Client: What is the target, and where does the binder sit?

Consultant: It is a bacterial PIN domain-containing protein, possibly just one domain of it. The site spans helices and neighboring loops, with aromatic and other nonpolar side chains among charged ones.

Client: Here is the target sequence: MRVVFDTTLLVAAARSIRGASYALLARLPDPAFQTVISVAVFTEYRAVLLRPENLRHRTAHEAEGFLDFLISTSQLQEVYFRWRPALPDPDDDLILELAVAARCRYIVTHNLRDFQGADQWGIATVTPGDFLKLIQKTT

And here is the starting design, an 83-residue minibinder: MREFERIFEEYRRRAERGEGELVELEISAMDRLMMKLVELQREARSEEEKREAVEAYHRAFDEAFEFFARAEEEEARRRGGGR

Folding the sequences together gives this model.
């Protein structure tokens, strides 16, 4: 199944290696799911992870290495269209646009409210913790 | 792939010798395992080699994660549980 990781997942993983967000990133690549990225979404990932408050115990160089891991384990989805913002936060539209273009089953996020309209495109939203439980049960 | 095991062993030895903070050693070890996987995926000549690299990576990551979790717990006990 194809999924999009929201930036809230990456921020949580950068701030704690003991949470579900980090556990999901560490499982990449996993046969149970395939993460997708677009140029726009990855640009946002990089911008957020290089903020000083999100580096934590990493140098900027180490954070770039982690970003390289994300690129290497994710499938690049081209997004050729943009439409009017469908969600309250325009930055969340990048995530939804990607999920629609890639025909993702899930958006994985800590902020479920941000994506309440996603079900219009048949896309479910889940927390990192619930998604981790979901893929662990499908052993 | 023994390359992942060698990476973990290096950081395990550094942790045992008290060479740095455990959280920093763990993050560095995990980042190096991740980067080694990237390298091996680029060099793989078949889908079988890619799958073998992923399996070895997950095994080494799980072993390292378990080791550092225990080390953190042991350190916390010595300091009276204050973290």
């Amino acid at each position: 199944m194809r999924v999009v990781f929201d930036t809230t997942l990456l921020v949580a993983a950068a701030r704690s290696i003991r949470g579900a967000s980090y556990a999901l990133l560490a499982r990449l690549p996993d046969p149970a799911f395939q993460t997708v990225i677009s140029v726009a979404v990855f640009t946002e990932y990089r911008a957020v992870l290089l903020r000083p408050e999100n580096l934590r115990h990493r140098t900027a160089h180490e954070a770039e290495g982690f970003l390289d891991f994300l690129i290497s384990t994710s499938q690049l989805q081209e997004v050729y269209f943009r439409w009017r913002p469908a969600l309250p936060d325009p930055d969340d539209d990048l995530i939804l646009e990607l999920a629609v273009a890639a025909r993702c089953r899930y958006i994985v996020t800590h902020n479920l409210r941000d994506f309440q309209g996603a079900d219009q495109w048949g896309i479910a939203t889940v927390t990192p913790g619930d998604f981790l439980k979901l893929i662990q049960k499908t052993t | 792939m023994r390359e992942f095991e060698r990476i973990f062993e290096e950081y395990r030895r550094r942790a045992e010798r008290g060479e740095g903070e455990l959280v920093e050693l763990e993050i560095s070890a995990m980042d190096r395992l991740m980067m080694k996987l990237v390298e091996l995926q680029r060099e793989a000549r078949s889908e079988e080699e890619k799958r073998e690299a992923v399996e070895a990576y997950h095994r080494a990551f799980d072993e390292a994660f378990e080791f550092f979790a225990r080390a953190e717990e042991e350190e916390a006990r010595r300091r009276g549980g204050g973290r």

How do they meet?

Consultant: Binder helix 2 runs from target Ile17, Arg18, His57 and Arg58 across to Phe66, Phe69 and Ser72. Binder helix 3 covers target Tyr22, Ala26 and Pro29. Every structure and binding effect here comes from computation, not experiment.

Client: How does F65M affect affinity?

Consultant: It has no discernible predicted effect. Binder Phe65, on helix 3, rests against target Arg18, while methionine only grazes it, suggesting that this contact contributes little. The starting design remains the running best.

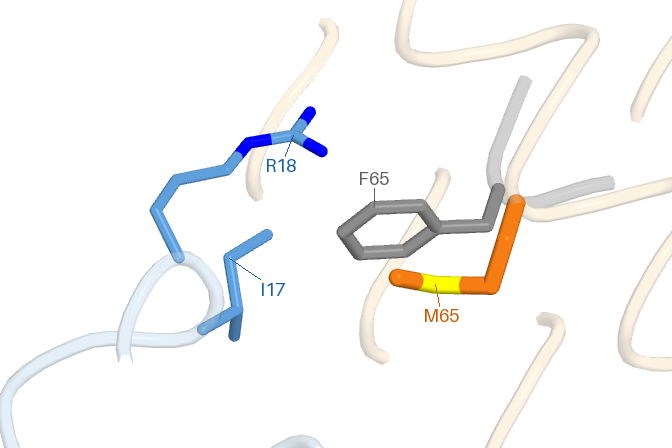
F65M is shown near target Ile17 and Arg18, with the old side chain gray, the new one orange and target residues blue. Each close-up shows one of several predicted models, with close polar atoms joined by dashes; the text counts only contacts that most of the models share.

Client: Is Q41K/F61A/F65M a gain, a loss or neutral?

Consultant: A large predicted gain, and the new running best. On binder helix 2, Gln41 has no steady partner, whereas Lys41 hydrogen-bonds to the backbone and side chain of target Ser72. On helix 3, Ala61 gives up phenylalanine's contacts with target Tyr22 and Ala26, and binder Met65 and Met30 now meet Tyr22. Removing the ring may make room for them, but no single substitution can take the credit.

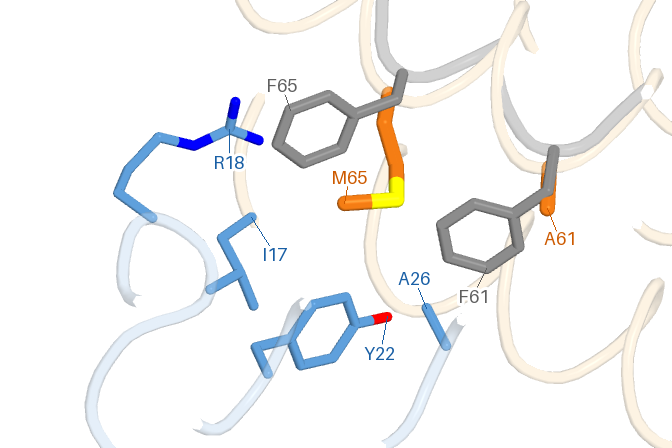
F65M and F61A are shown with target Ile17, Arg18, Tyr22 and Ala26.

Client: Should H58M bind worse than the running best?

Consultant: Yes, it is predicted to bind far worse. Binder His58, on helix 3, hydrogen-bonds to the backbone of target Arg27 and Pro29. Methionine merely leans on Pro29, and binder Met65 loses target Tyr22. Both losses may contribute.

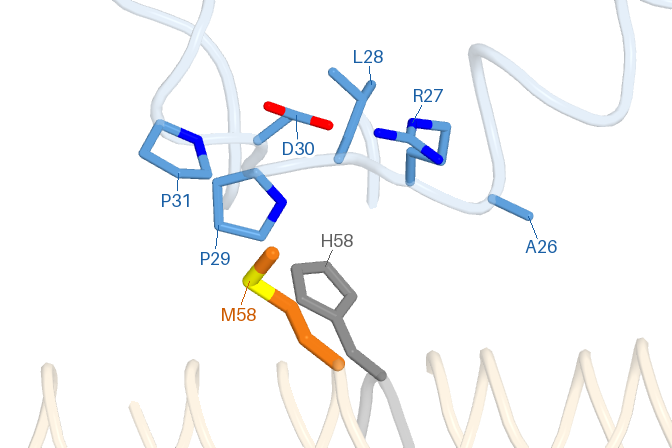
H58M is shown beside target Ala26 through Pro31.

Client: Where does M35R fall: stronger binder, weaker binder or no change?

Consultant: Stronger, as modelled, so it becomes the running best. Binder Met35, on helix 2, touches target Gly65. Arginine, long and rich in hydrogen-bond donors, lies against target His61 and bonds to its backbone and side chain, plausibly explaining the gain. Binder Ser28 also gains a hydrogen bond to target Glu62, while binder Asp31 trades its salt bridge with target Arg58 for contact with Glu62.

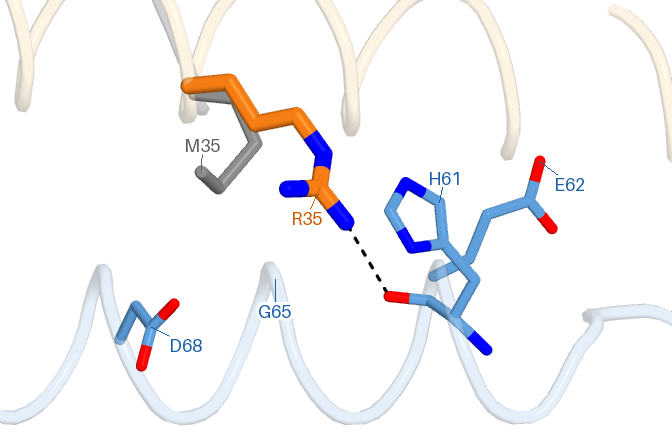
M35R is shown with target His61, Glu62, Gly65 and Asp68.

Client: After E72K, how well does the design bind?

Consultant: Much less well, by prediction. Binder Glu72, on helix 3, forms a salt bridge with target Arg18, whereas lysine only brushes target Ile17. Binder Glu26 loses its own bridge to Arg18, and binder Val23 and Glu24 leave target His57, although binder Asp31 regains target Arg58. A positive charge near Arg18 probably unsettles this end of the interface.

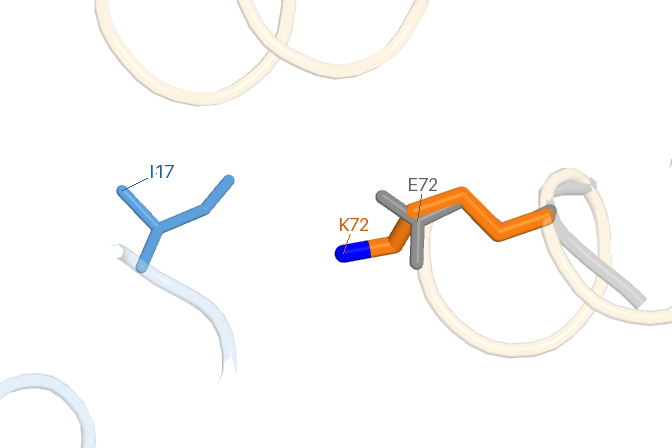
E72K is shown near target Ile17, with the old binder laid onto the new pose.

Client: What does M34L do to affinity?

Consultant: Predicted affinity falls sharply. Binder Met34, on helix 2, sits against target Phe66 and Phe69, and so does leucine. Its branched shape may fit the rings less well, but the contacts alone don't explain the drop.

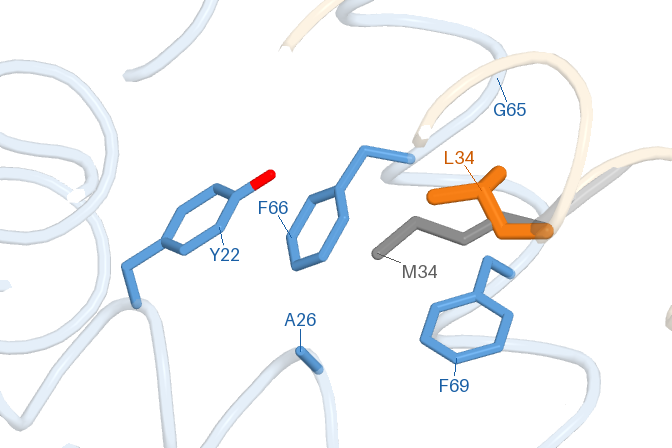
M34L is shown with target Tyr22, Ala26, Gly65, Phe66 and Phe69.

Client: How would you label H58G: gain, loss or neutral?

Consultant: A predicted loss. Glycine has no side chain to reach the backbone of target Arg27 and Pro29, and makes no steady contact. Its flexibility may also weaken binder helix 3.

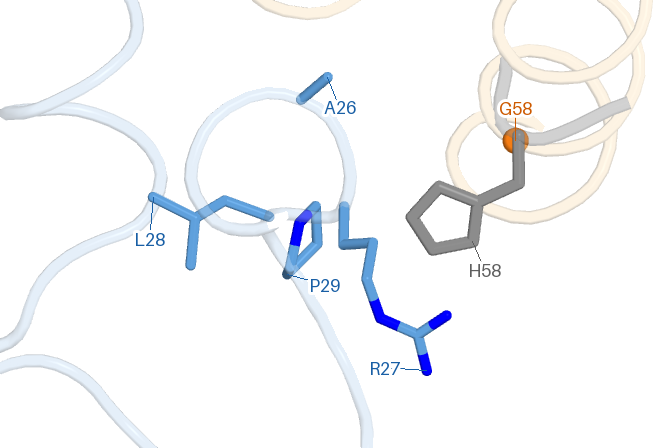
H58G is shown beside target Ala26 through Pro29.

Client: Would you expect the H58W variant to bind worse than the running best?

Consultant: Yes, worse in the prediction. Tryptophan keeps histidine's hydrogen bonds to the backbone of target Arg27 and Pro29, and adds packing against Pro29 and Pro31. Those bonds therefore seem insufficient by themselves. The contacts don't account for the loss, though the larger ring may fit awkwardly.

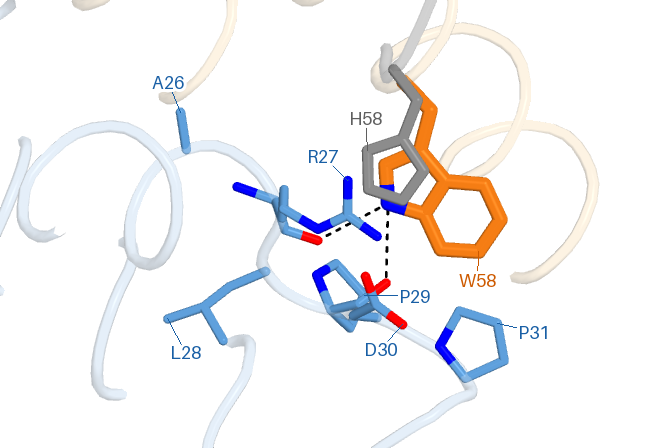
H58W is shown beside target Ala26 through Pro31.

Client: Is E26W/H58M/F68S stronger, weaker or unchanged?

Consultant: Far weaker, as computed. In the running best, binder Glu26 on helix 2 touches target Ile17 and pairs with Arg18, binder His58 bonds to the target backbone, and binder Phe68 on helix 3 grazes Arg18. The variant cannot be placed reliably on the target, so its contacts are unknown. H58M is unfavorable alone in an earlier design, but the other substitutions' shares are unclear.

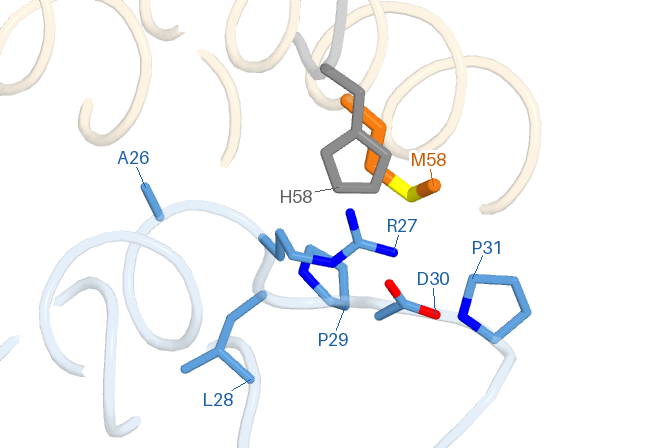
The H58M substitution of this variant is shown with target Ala26 through Pro31.

Client: How does binding fare after M34F?

Consultant: It is expected to be much poorer. Phenylalanine meets target Phe66 and Phe69 as methionine does, but binder Glu24 loses target His57 and binder Lys41 loses its bond to the side chain of target Ser72. The rigid ring may shift helix 2 enough to disturb both ends.

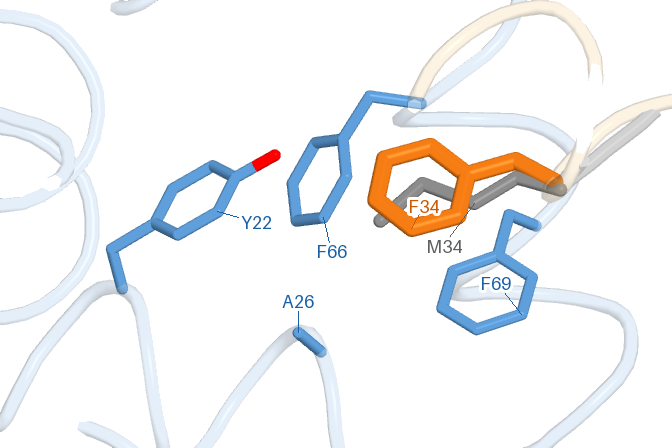
M34F is shown with target Tyr22, Ala26, Phe66 and Phe69.

Client: What is the effect of M34W on affinity?

Consultant: No clear change is predicted, so the running best stands. Tryptophan keeps target Phe66 and Phe69 and also reaches Tyr22. Binder His58 gains packing against target Arg27 and Pro29, while binder Glu72 loses its salt bridge to target Arg18. These changes may cancel, and size alone doesn't seem to be the obstacle here.

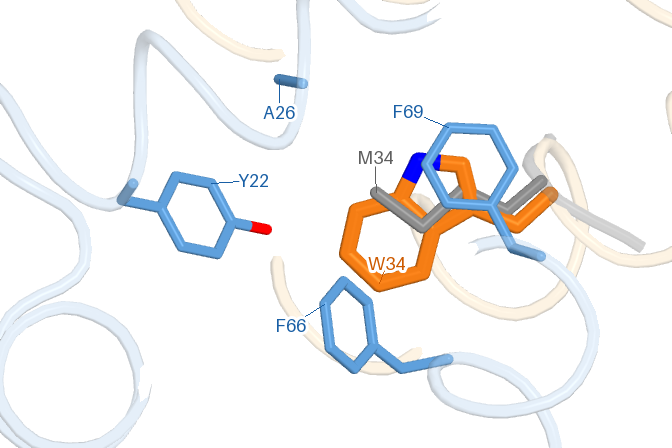
M34W is shown with target Tyr22, Ala26, Phe66 and Phe69.

Client: Does M30L count as gain, loss or neutral?

Consultant: A loss in the model. Binder Met30, on helix 2, lightly touches target Tyr22 and Ala26. Leucine sits more firmly against Tyr22, but binder Met65 loses that ring, and binder Asp31 switches from target Glu62 to Arg58. Leucine may gain its contact at a neighbor's expense.

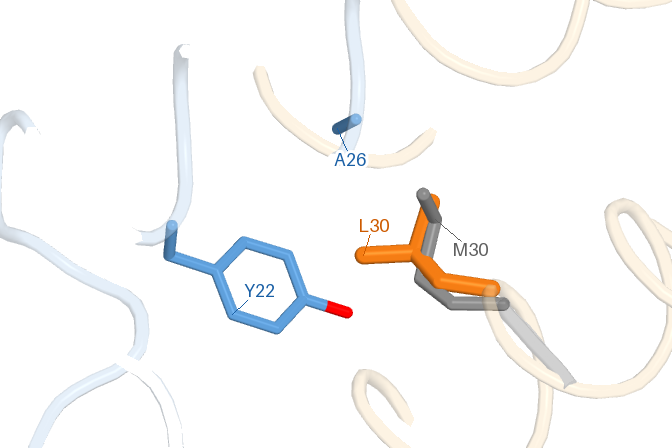
M30L is shown with target Tyr22 and Ala26.

Client: Is M34K likely to bind worse than the running best?

Consultant: Yes, far worse by prediction. Lysine still lies against target Phe66 and Phe69, but placing a charge among nonpolar rings is probably costly. Binder Met65 also loses target Tyr22, though binder His58 gains packing against target Arg27 and Pro29.

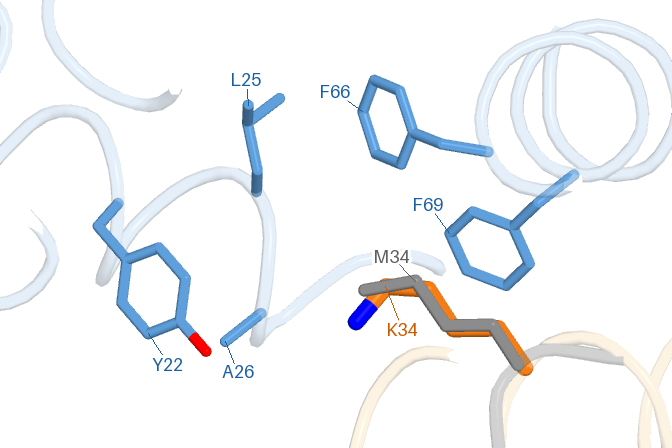
M34K is shown with target Tyr22, Leu25, Ala26, Phe66 and Phe69.

Client: Would you sort R35H as stronger, weaker or no change?

Consultant: Weaker, as predicted. Histidine has no steady target contact, apparently being too short to reproduce arginine's bonds to target His61. Binder Ser28 and Asp31 also let go of target Glu62, with Asp31 returning to target Arg58.

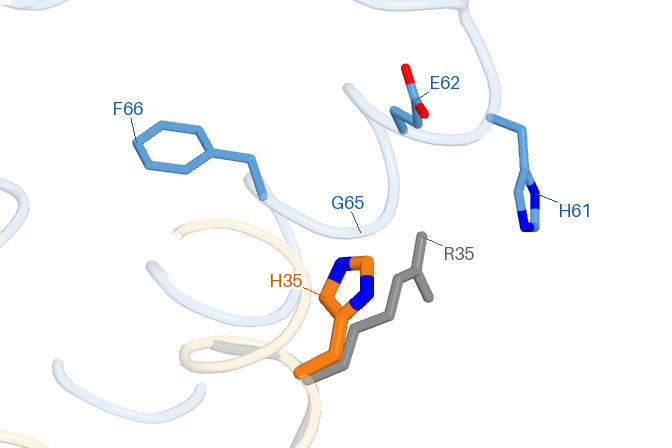
R35H is shown with target His61, Glu62, Gly65 and Phe66.

Client: With D31T, how well does the design bind?

Consultant: Better, according to the prediction, and this variant becomes the running best. Binder Asp31, on helix 2, presses against target Glu62, bringing two negative charges together. Threonine keeps the contact without the charge, which probably relieves repulsion.

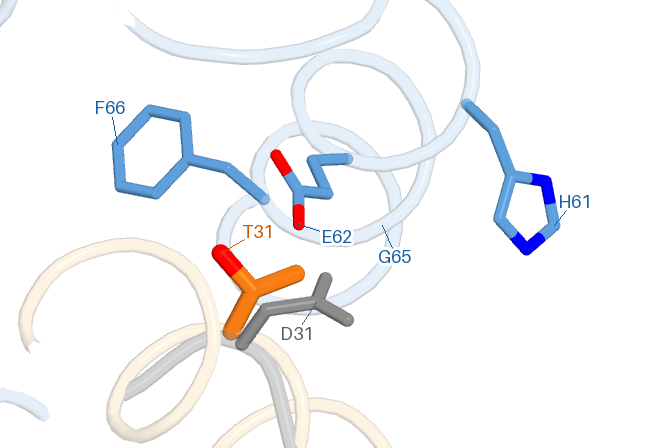
D31T is shown with target His61, Glu62, Gly65 and Phe66.

Client: How does affinity respond to H58A?

Consultant: Computed affinity decreases. Alanine loses the hydrogen bonds to target Arg27 and Pro29 and replaces them with nothing. Since alanine suits helices, this suggests that glycine's trouble here is not just flexibility.

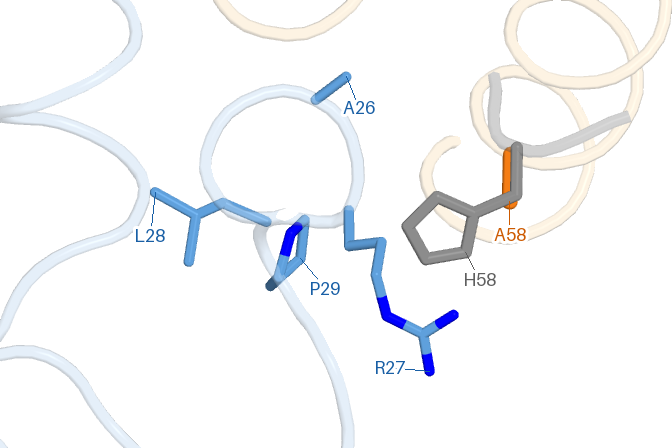
H58A is shown beside target Ala26 through Pro29.

Client: Gain, loss or neutral for H58R?

Consultant: A modelled loss. Arginine exchanges histidine's backbone bonds for a salt bridge with target Asp30, but also comes close to the positive target Arg27. The new attraction apparently fails to cover the repulsion and the lost bonds.

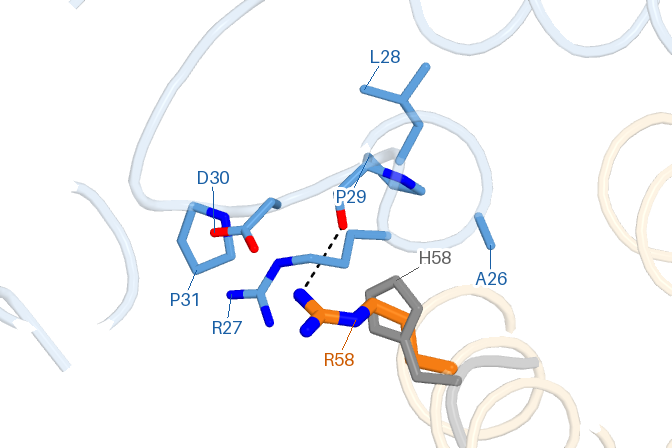
H58R is shown beside target Ala26 through Pro31.

Client: Should we expect Y57M to bind worse than the running best?

Consultant: Yes, predicted binding is far worse. Binder Tyr57, on helix 3, hydrogen-bonds to the backbone of target Ala26 and rests against target Phe69. Methionine touches target Asp68 instead, and the binder sits differently. Tyrosine's ring and hydroxyl may together help fix its orientation.

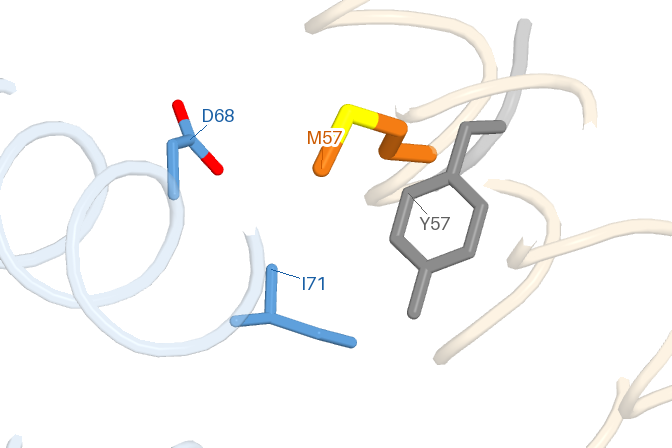
Y57M is shown near target Asp68 and Ile71, with the old binder laid onto the new pose.

Client: Does V23I/E24H/I27D come out stronger, weaker or unchanged?

Consultant: Much weaker in the prediction. On binder helix 2, position 23 moves from target His57 to Ile17, while position 24 keeps His57. Asp27 retains isoleucine's contacts with target Ile17, His57 and Arg58, adding a hydrogen bond to His57 and a salt bridge to Arg58. Binder Met34 and His58 gain some packing, but binder Arg35 and Met65 lose theirs against target His61 and Tyr22, respectively. Partly burying aspartate may cost more than its bonds return, though the substitutions cannot be separated.

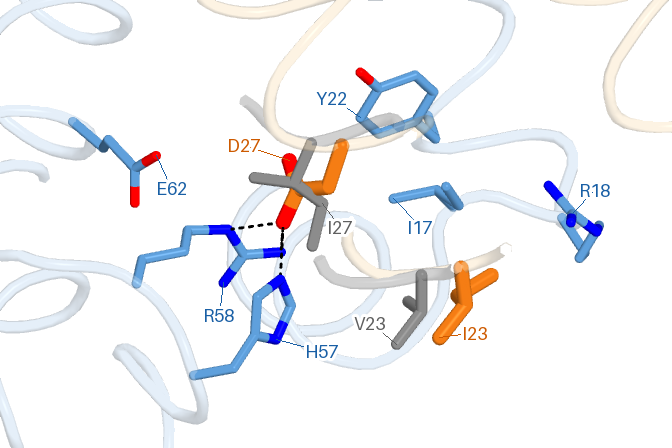
I27D and V23I are shown with target Ile17, Arg18, Tyr22, His57, Arg58 and Glu62.

Client: Which design is best overall?

Consultant: The one carrying D31T/M35R/Q41K/F61A/F65M. It is predicted to bind far better than the start, with a confidently modelled interface. Its sequence is: MREFERIFEEYRRRAERGEGELVELEISAMTRLMRKLVELKREARSEEEKREAVEAYHRAADEAMEFFARAEEEEARRRGGGR

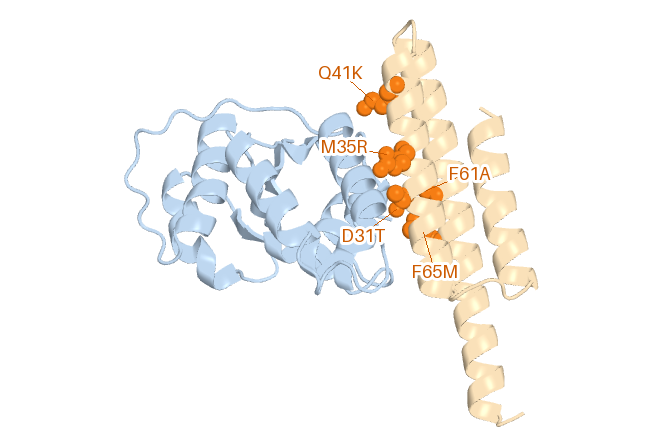
The final complex is shown with the target pale blue, the binder pale orange and side chains that differ from the start as orange spheres.

Client: So what does this target want from a binder?

Consultant: The predictions favor a nonpolar center with well-placed polar contacts around it. Against target Phe66 and Phe69, binder position 34 suits methionine, with tryptophan about equal. Binder Tyr57 and His58 hold the target backbone at Ala26, Arg27 and Pro29, and no replacement tried matches either.

They also favor a long hydrogen-bond donor, arginine, at binder position 35 for target His61, an uncharged threonine at 31 beside target Glu62, and glutamate at 72, which joins binder Glu26 at target Arg18. Binder Lys41, Ala61 and Met65 are favored as a set, with lysine reaching target Ser72 and methionine covering target Tyr22 and Ala26.

They disfavor like charges near target Arg18, Arg27 or Glu62, leucine at binder position 30, and leucine, phenylalanine or lysine at 34. Extra contacts alone are a poor guide, since several variants add them and still lose predicted affinity.